User: An arginine on one helix of this Anaerolineae methyltransferase sits against an aspartate and two aromatic rings of an antibody Fv. How do edits to the Fv change the fit there and across the rest of the site?

The target sequence is MADSTLKNGTSEHRRTFDARVYDLCRLIPVGRVTTYGWIAAAIDPPVGMEPFAFERIKPRWVGYALARCPGDVPWQRVINRQGGLSLKPGHEHQRALLEDEGVVFETSGRVNLERFGWKPNDA

The starting Fv, heavy then light, is VH: QVQLQQPGAELVKPGASVKMSCKASGYTFTSYAITWVKQRPGQGLEWIGDIITVAGYTNYNEKFKSKATLTVDTSSSTAYMQLRSLTSEDSAVYYCARGYYDSDDFDFSMDYWGQGTSVTVSS VL: DIVLTQSPVSLAVSLGQRATISCRASESNLNIFFSQLYWYQQKPGQAPKLLIYRVDDLQSGIPARFSGSGSRTDFTLTIHPVEADDVATYYCQQTWDPTWTFGGGTKLEIK

Backbone model:
């Protein structure tokens, strides 16, 4: 095997992971939301990573991927597992984008995931 | 009463290794990460890395990846950091801190700190 | 890596007055910004102590005279009113990049 395929394995796993995050996010329908954990659950562990460790780290990696996402990725449709917005100080912008899509926020500032939630691979 | 106990001082010779402990008490050890931070005399703080205690998964600052090894013993609620190939540049106080770990809200704050281990590399 | 530049490097403030500490990030490639900025206090001879998490959330047990604010690359720690117990060095920290970094610190003294 070539040394070039092994010299940056962590970076290669990260780029592959990020691409899958972006592809899954592009599938979220207008007016629906998903969670960092639901996106992460649809992504297989990189080769060589212990599955239990991957389950604990992969929502962290989803967040890092979204922070640097391409402009066509609907990052606004990804929220936390309690239905809340994770972005500060940008959460008013995210909320405005979701409200324009027809998402309704409860008085708590949270979105009802039973009503608006979307899981990858369930669509 | 969250506590992280660290040995106060280590005097070591250039080229040697040192392994220092961080003993946690007063909380569920496997529910948090342990984060390690370096502070040279009169200088600021540098992140070395963290370890997700339940899985033993490590995240390193690339600068320290060849210098430090982070491990845990969950049965004794103790985290360890080994520094190798010591030079005078490694003389510093090394803190362990409890890493709050909320990947949904991306809160990785260090909410409780040990008192630090002062490492002196004598030439 | 993200460089966090704190200003001023040091300041002296009279008791009861307002101290304002700035933290500016060198980030240049984020499309969106997560709330992953923190403030720590380090008193002489002591370990750092968490004051503010997620830009503006006050850590349990920290007096309300500490507050945080900011957006994108510009963040502020405000102490009002300043008390003698506040003599310390203050650090900002970010975790929105996989390599976590701290600011260089700001030393607060009583005038």
């Amino acid at each position: 095997m070539a040394d070039s395929t092994l010299k940056n394995g962590t970076s290669e796993h990260r780029r592959t992971f990020d691409a899958r995050v972006y592809d899954l996010c592009r599938l979220i329908p207008v007016g629906r939301v998903t969670t960092y954990g639901w996106i992460a659950a649809a992504i297989d562990p990189p080769v060589g990573m212990e599955p239990f460790a991957f389950e604990r780290i992969k929502p962290r990696w989803v967040g890092y991927a979204l922070a640097r996402c391409p402009g066509d990725v609907p990052w606004q449709r990804v929220i936390n597992r309690q239905g809340g917005l994770s972005l500060k100080p940008g959460h008013e912008h995210q909320r405005a984008l979701l409200e324009d899509e027809g998402v309704v926020f409860e008085t708590s500032g949270r979105v009802n995931l039973e009503r608006f939630g979307w899981k990858p691979n369930d669509a | 009463q969250v506590q992280l106990q660290q040995p106060g001082a280590e005097l070591v010779k250039p080229g040697a290794s040192v392994k220092m402990s961080c003993k946690a008490s007063g909380y569920t050890f496997t529910s948090y990460a342990i984060t390690w931070v370096k502070q040279r005399p009169g200088q600021g703080l540098e992140w070395i890395g963290d370890i997700i205690t339940v899985a033993g998964y490590t995240n390193y600052n690339e600068k320290f990846k060849s210098k430090a090894t982070l491990t845990v013993d969950t049965s004794s609620s103790t985290a360890y950091m080994q520094l190798r190939s010591l030079t005078s540049e490694d003389s510093a106080v090394y803190y362990c801190a409890r890493g709050y770990y909320d990947s949904d809200d991306f809160d990785f704050s260090m909410d409780y700190w040990g008192q630090g281990t002062s490492v002196t590399v004598s030439s | 890596d993200i460089v966090l530049t704190q200003s001023p490097v040091s300041l002296a403030v009279s008791l009861g007055q307002r101290a304002t500490i700035s933290c500016r990030a060198s980030e240049s490639n984020l499309n969106i910004f997560f709330s992953q900025l923190y403030w720590y206090q380090q008193k002489p001879g002591q370990a750092p102590k968490l004051l503010i998490y997620r830009v503006d959330d006050l850590q349990s047990g920290i007096p309300a005279r500490f507050s945080g604010s900011g957006s994108r690359t510009d963040f502020t720690l405000t102490i009002h009113p300043v008390e003698a117990d506040d003599v310390a060095t203050y650090y900002c920290q970010q975790t929105w990049d996989p390599t976590w970094t701290f600011g260089g610190g700001t030393k607060l003294e009583i005038k």

Model: That is target Arg60, met by heavy Asp50, heavy Phe108 and light Trp100. Residues labelled heavy or light belong to the binder and all others to the target, numbered sequentially along each chain rather than by an antibody scheme. All structures here are computer models, and the binding effects are predicted from them, not measured. Each step is compared with the template, the best design so far.

User: What happens with heavy Y101N and heavy D104N together?

Model: The pair is predicted to leave stability about the same, so the template stays. In CDR-H3, heavy Tyr101 only grazes the target, while heavy Asp104 has a salt bridge to Arg81 and a backbone hydrogen bond to Ser86. Neither asparagine keeps a steady contact. New contacts from heavy Asp105 to Asn80 and light Asn31 to Leu66 may offset the loss.

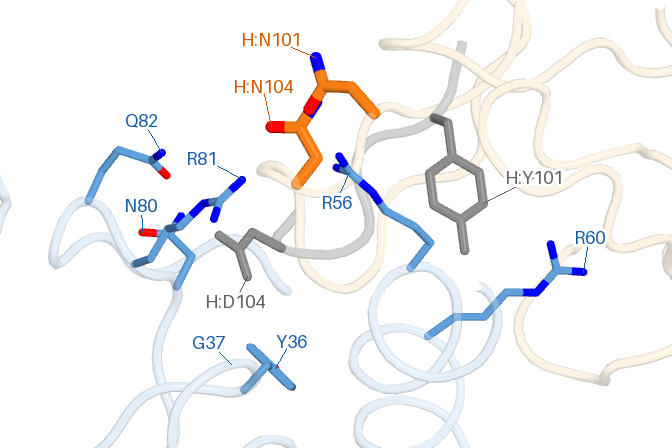
Heavy D104N and Y101N near target Arg60, Asn80 and Arg81, with old side chains gray, new ones orange and target residues blue. Dashes in these pictures mark polar contacts in a single prediction; the description keeps to bonds found in a majority of the models.

User: And light N31R?

Model: No real change in stability is predicted, and the edit is not kept. Light Asn31, in CDR-L1, hydrogen-bonds to the backbones of Ala67 and Cys69. Arginine keeps the Cys69 bond and rests against Cys69 and Trp75 but loses the Ala67 bond, apparently an even trade.

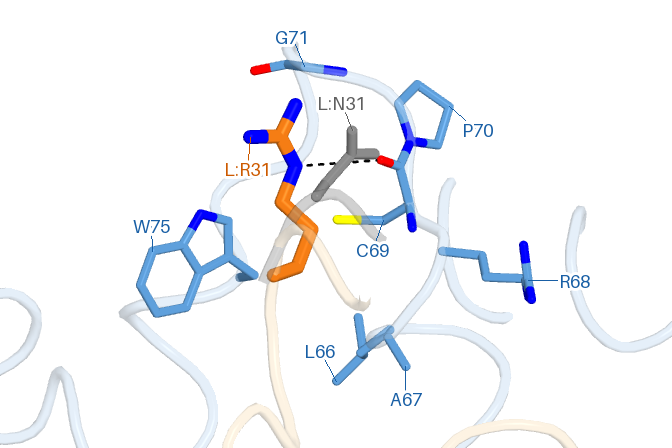
Light N31R beside target Ala67, Cys69 and Trp75.

User: What about heavy Y57I with light F33L?

Model: Together they are predicted to destabilize the complex and are dropped. Heavy Tyr57, in CDR-H2, covers Met49, Ala53 and Ile57, and isoleucine no longer reaches Met49. Light Phe33 lies against Pro89, whereas leucine only brushes Leu87 and Lys88. Both edits replace a broad ring with a smaller side chain, so either could be responsible.

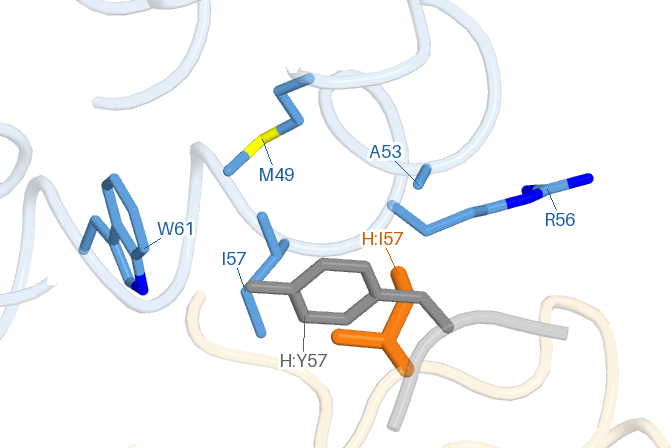
Heavy Y57I near target Met49, Ala53 and Ile57.

User: How does heavy S103N fare?

Model: It is predicted to stabilize the complex and enters the template. Heavy Ser103 skims Pro59 and Arg60, and the asparagine has no steady contact in this model, so direct contacts don't explain the gain. Neighbouring heavy Asp104 adds a hydrogen bond to the Arg81 backbone, which may reflect a better-seated CDR-H3, though light Ser35 loses a backbone bond to Lys88.

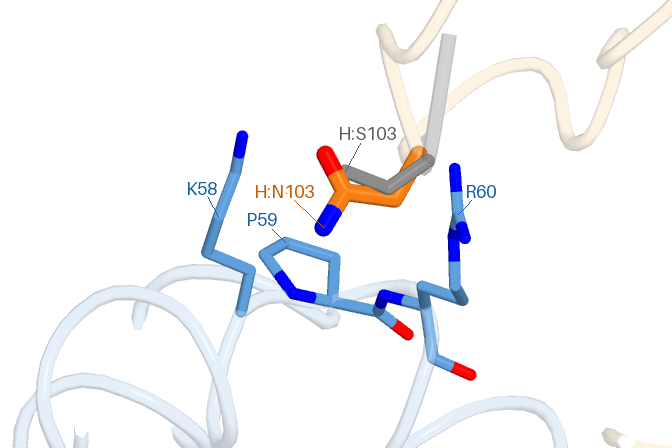
Heavy S103N near target Pro59 and Arg60.

User: Suppose light L30G is combined with light I32F.

Model: That is predicted to destabilize the complex greatly, and neither edit is kept. Light Leu30 rests on Ala67, which glycine hardly reaches. Light Ile32 nestles among Ala67, Trp75 and Leu87 and bonds backbone to backbone with Ala67. Phenylalanine loses all of this and only grazes Pro89 and His93. The ring may be too large for that hollow, though glycine could also loosen the loop.

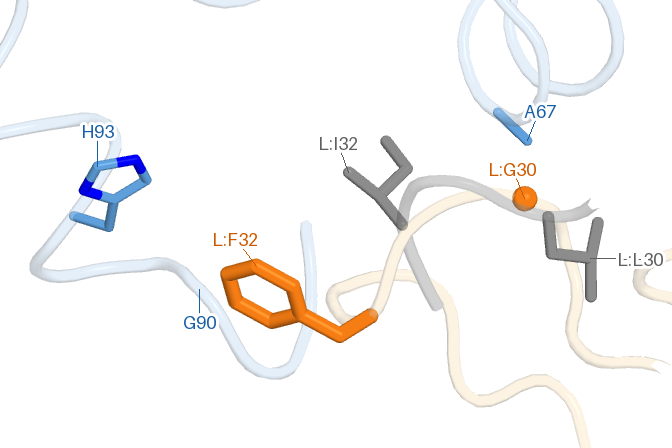
Light I32F and L30G near target Ala67 and His93, with the old binder laid onto the new pose.

User: What does heavy Y101E do alongside light N31R?

Model: The prediction is that they stabilize the complex, and both join the template. Heavy Glu101 forms a salt bridge with Arg60, which tyrosine scarcely reaches. Light Arg31 keeps the backbone bond to Ala67 and leans on Cys69 instead of hydrogen-bonding to it. Since N31R alone is neutral on the earlier template, the new charge pair is the likelier cause, but Y101E is not tested alone.

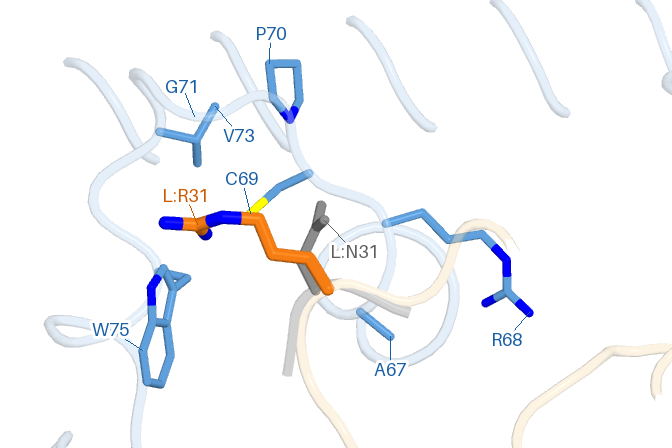
Light N31R beside target Ala67, Cys69 and Gly71.

User: And heavy F108L with light R31G?

Model: This pair is predicted to destabilize the complex, so the template holds. Heavy Leu108 still contacts Arg60, but lacks a ring face to offer its charged group. Light Gly31 keeps the Ala67 bond and loses Cys69, while light Leu30 slips off Ala67 and Arg68 and light Ile32 loses its own Ala67 bond. The lost ring, a more flexible CDR-L1, or both could be the cause.

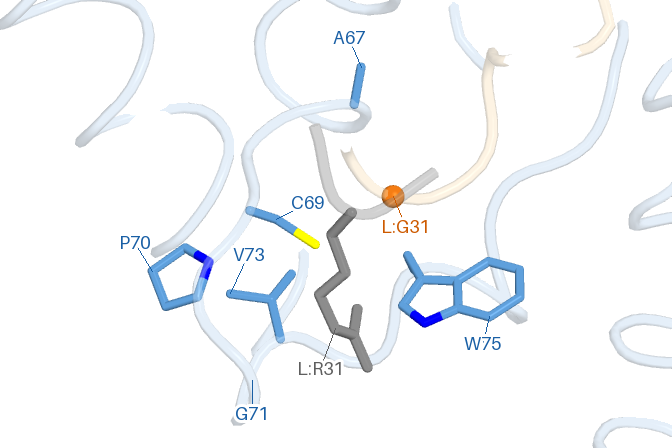
Light R31G near target Ala67 and Cys69.

User: What comes of heavy I52L plus light S35V?

Model: They are predicted to destabilize the complex and are set aside. Heavy Leu52 settles against Ile57, where isoleucine only brushes Arg56, Ile57 and Arg60. Light Val35 lies against Lys88 just as serine does. Heavy Asp105 loses a hydrogen bond to Asn80 but heavy Asp104 gains one, so the contacts offer no clear explanation.

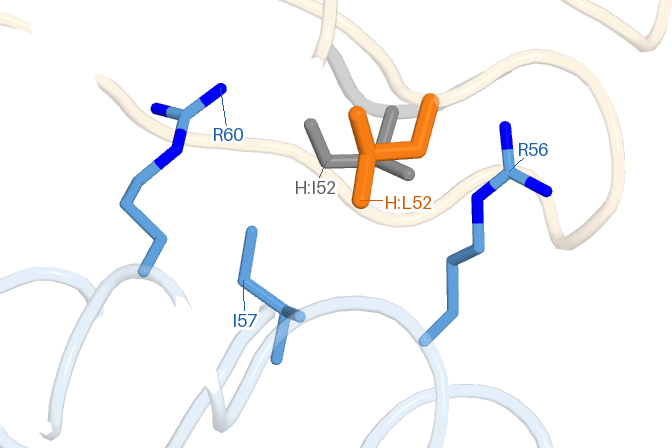
Heavy I52L near target Arg56, Ile57 and Arg60.

User: What about light D56T on its own?

Model: Predicted stability hardly moves, and the aspartate stays. Light Asp56, in CDR-L2, forms a salt bridge with Lys88 that threonine cannot make. Light Asp57 also pairs with that lysine, which may make one of these acids dispensable.

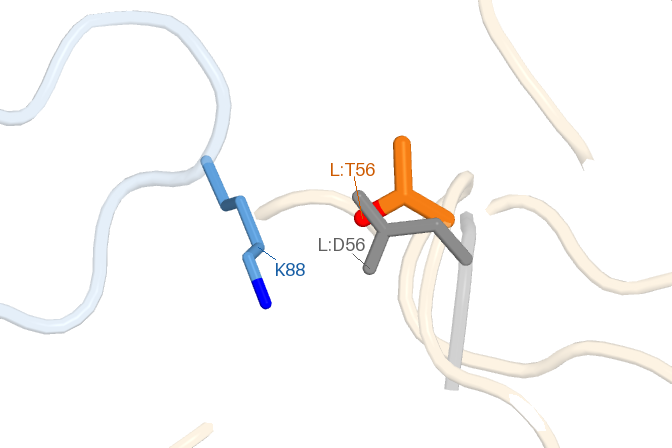
Light D56T beside target Lys88.

User: How do heavy N59H and light D97S do together?

Model: Their predicted effect is to destabilize the complex, so both are discarded. Heavy Asn59 has only glancing contacts, while histidine hydrogen-bonds to Arg60 and meets Trp61. In CDR-L3, however, light Ser97 gives up the aspartate's salt bridge to Arg68. That loss may outweigh the gains, or histidine may be a poor neighbour for Arg60.

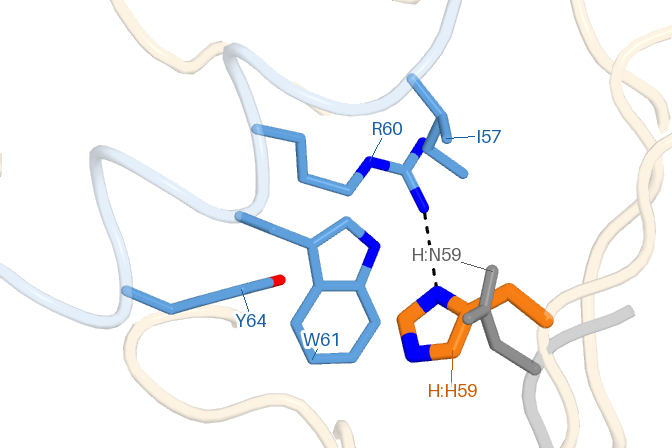
Heavy N59H near target Arg60 and Trp61.

User: And heavy F108Y with light I32V?

Model: These are predicted to stabilize the complex, and the template takes both. Heavy Tyr108 keeps a ring against Arg60. Light Val32 retains Trp75, Leu87 and the backbone bond to Ala67, and its packing shifts from Ala67 to Leu66. In CDR-H2, heavy Ile52 closes on Arg56 and Arg60, and heavy Tyr57 bonds to the Gly9 backbone. The whole interface may sit more snugly, but neither edit can be credited alone.

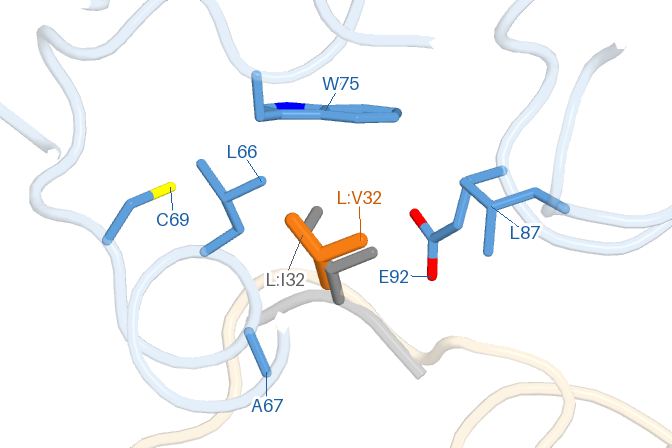
Light I32V among target Leu66, Ala67, Trp75 and Leu87.

User: What if heavy N59E is paired with light D97N?

Model: The complex is predicted to be about as stable as before, and the template is unchanged. Heavy Glu59 gains a salt bridge to Arg14, a hydrogen bond to Trp61 and contact with Ile57. Light Asn97 forfeits the salt bridge to Arg68. One charge pair plausibly compensates for the other.

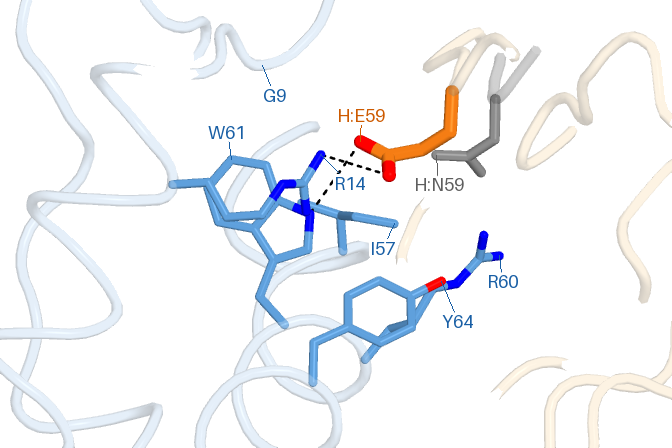
Heavy N59E near target Arg14, Ile57 and Trp61.

User: What does heavy V54D do?

Model: It is predicted to be neutral and is not adopted. Like valine, heavy Asp54 lies against Phe52 and Arg56, and it adds a salt bridge to Arg56. The cost of stripping water from a carboxylate beside a phenyl ring may cancel that benefit.

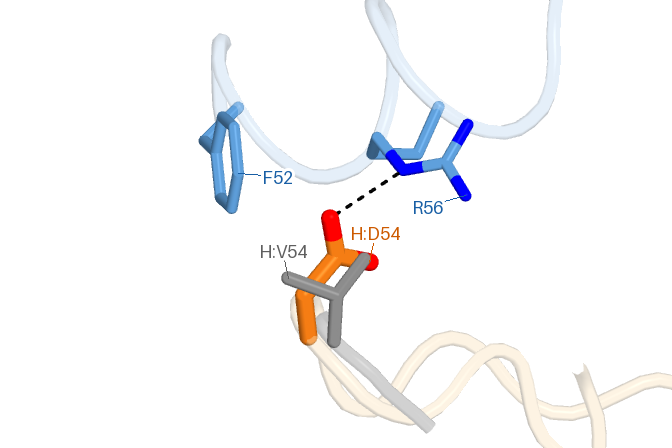
Heavy V54D beside target Phe52 and Arg56.

User: And heavy T58I?

Model: Stability is predicted to stay much the same, so threonine remains. Heavy Thr58 hydrogen-bonds to Asn8 through both backbone and side chain, while isoleucine only skims it. Such bonds to a loop near the target's N-terminus may be worth little more than bonds to water.

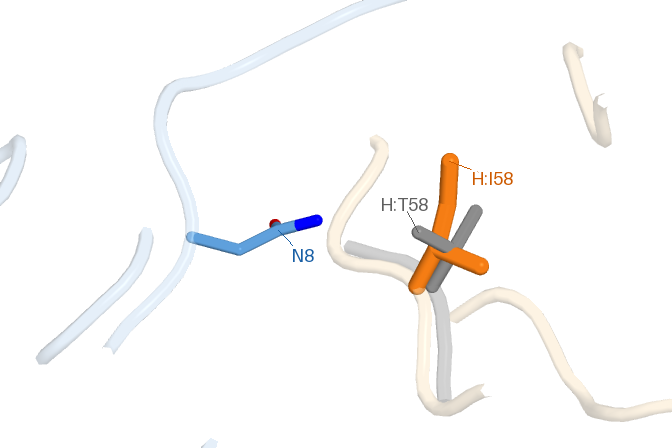
Heavy T58I beside target Asn8.

User: How about light R31Q?

Model: The predictions show no appreciable difference, and arginine stays. Light Gln31 loses the hydrogen bonds to the Pro70 and Gly71 backbones but keeps the Ala67 bond and contact with Cys69. With asparagine also comparable earlier, positive charge seems unnecessary here.

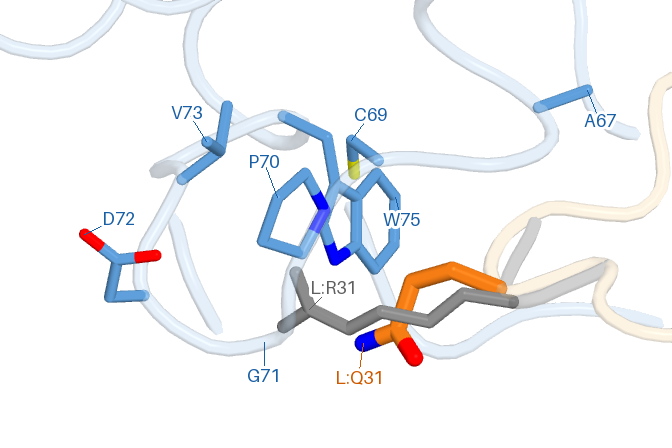
Light R31Q near target Ala67, Cys69, Pro70 and Gly71.

User: What happens with heavy D105H?

Model: It is predicted neither to stabilize nor to destabilize the complex, and is left out. In this template heavy Asp105 only grazes Asn80, Leu85 and Ser86, and histidine is similarly remote, so there is probably little to gain or lose.

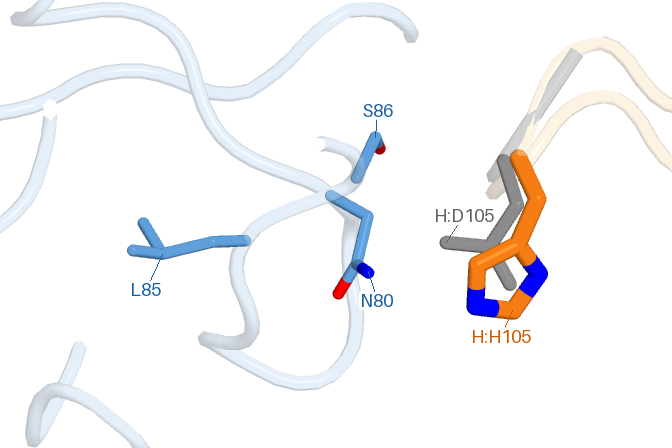
Heavy D105H near target Asn80, Leu85 and Ser86.

User: And light P98F with light W100V?

Model: They are predicted to destabilize the complex severely and are rejected. Light Phe98 keeps proline's contact with Tyr64 and adds Arg14 and Trp61. Light Val100 loses the tryptophan's packing against Arg60 and its hydrogen bond to Tyr64. The pose shifts, and the salt bridge from heavy Asp50 to Arg60 breaks. Removing the indole probably opens the enclosure around Arg60, though replacing proline may also reshape CDR-L3.

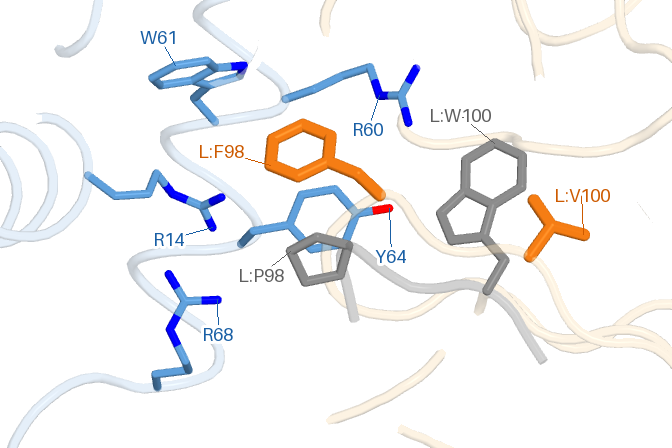
Light P98F and W100V near target Arg14, Arg60, Trp61 and Tyr64.

User: Which design comes out best overall?

Model: The template carrying heavy Y101E, S103N and F108Y with light N31R and I32V. It is predicted to form a far more stable complex than the starting Fv, and its interface is modelled with confidence.

Its sequence is VH: QVQLQQPGAELVKPGASVKMSCKASGYTFTSYAITWVKQRPGQGLEWIGDIITVAGYTNYNEKFKSKATLTVDTSSSTAYMQLRSLTSEDSAVYYCARGYEDNDDFDYSMDYWGQGTSVTVSS VL: DIVLTQSPVSLAVSLGQRATISCRASESNLRVFFSQLYWYQQKPGQAPKLLIYRVDDLQSGIPARFSGSGSRTDFTLTIHPVEADDVATYYCQQTWDPTWTFGGGTKLEIK

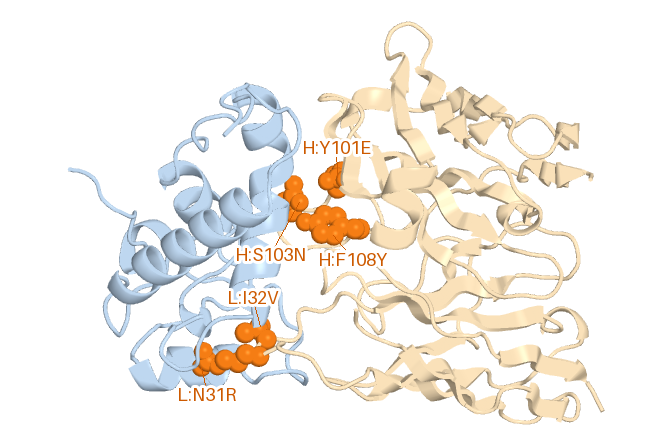
The whole final complex, with the target pale blue, the binder pale orange and side chains that differ from the start as orange spheres.

User: So what does this target want from a binder?

Model: The predictions favor surrounding Arg60 with acids and rings: heavy Asp50 and Glu101 for its charge, heavy Tyr108 and light Trp100 for packing. At the hydrophobic patch of Leu66, Trp75 and Leu87, they favor a compact branched side chain at light 32, with the CDR-L1 backbone bonded to Ala67 and light Leu30 alongside. They also support asparagine at heavy 103, a broad ring at heavy 57 over Met49, and perhaps an acid at light 97 facing Arg68.

Heavy 54, 58 and 105 and light 56 tolerate the substitutions tried, as light 31 does among polar side chains, and an extra salt bridge does not always help. The predictions warn against glycine at light 30 or 31, a bulky ring at light 32, and trading interface aromatics for aliphatic side chains, though each of these warnings rests on paired edits.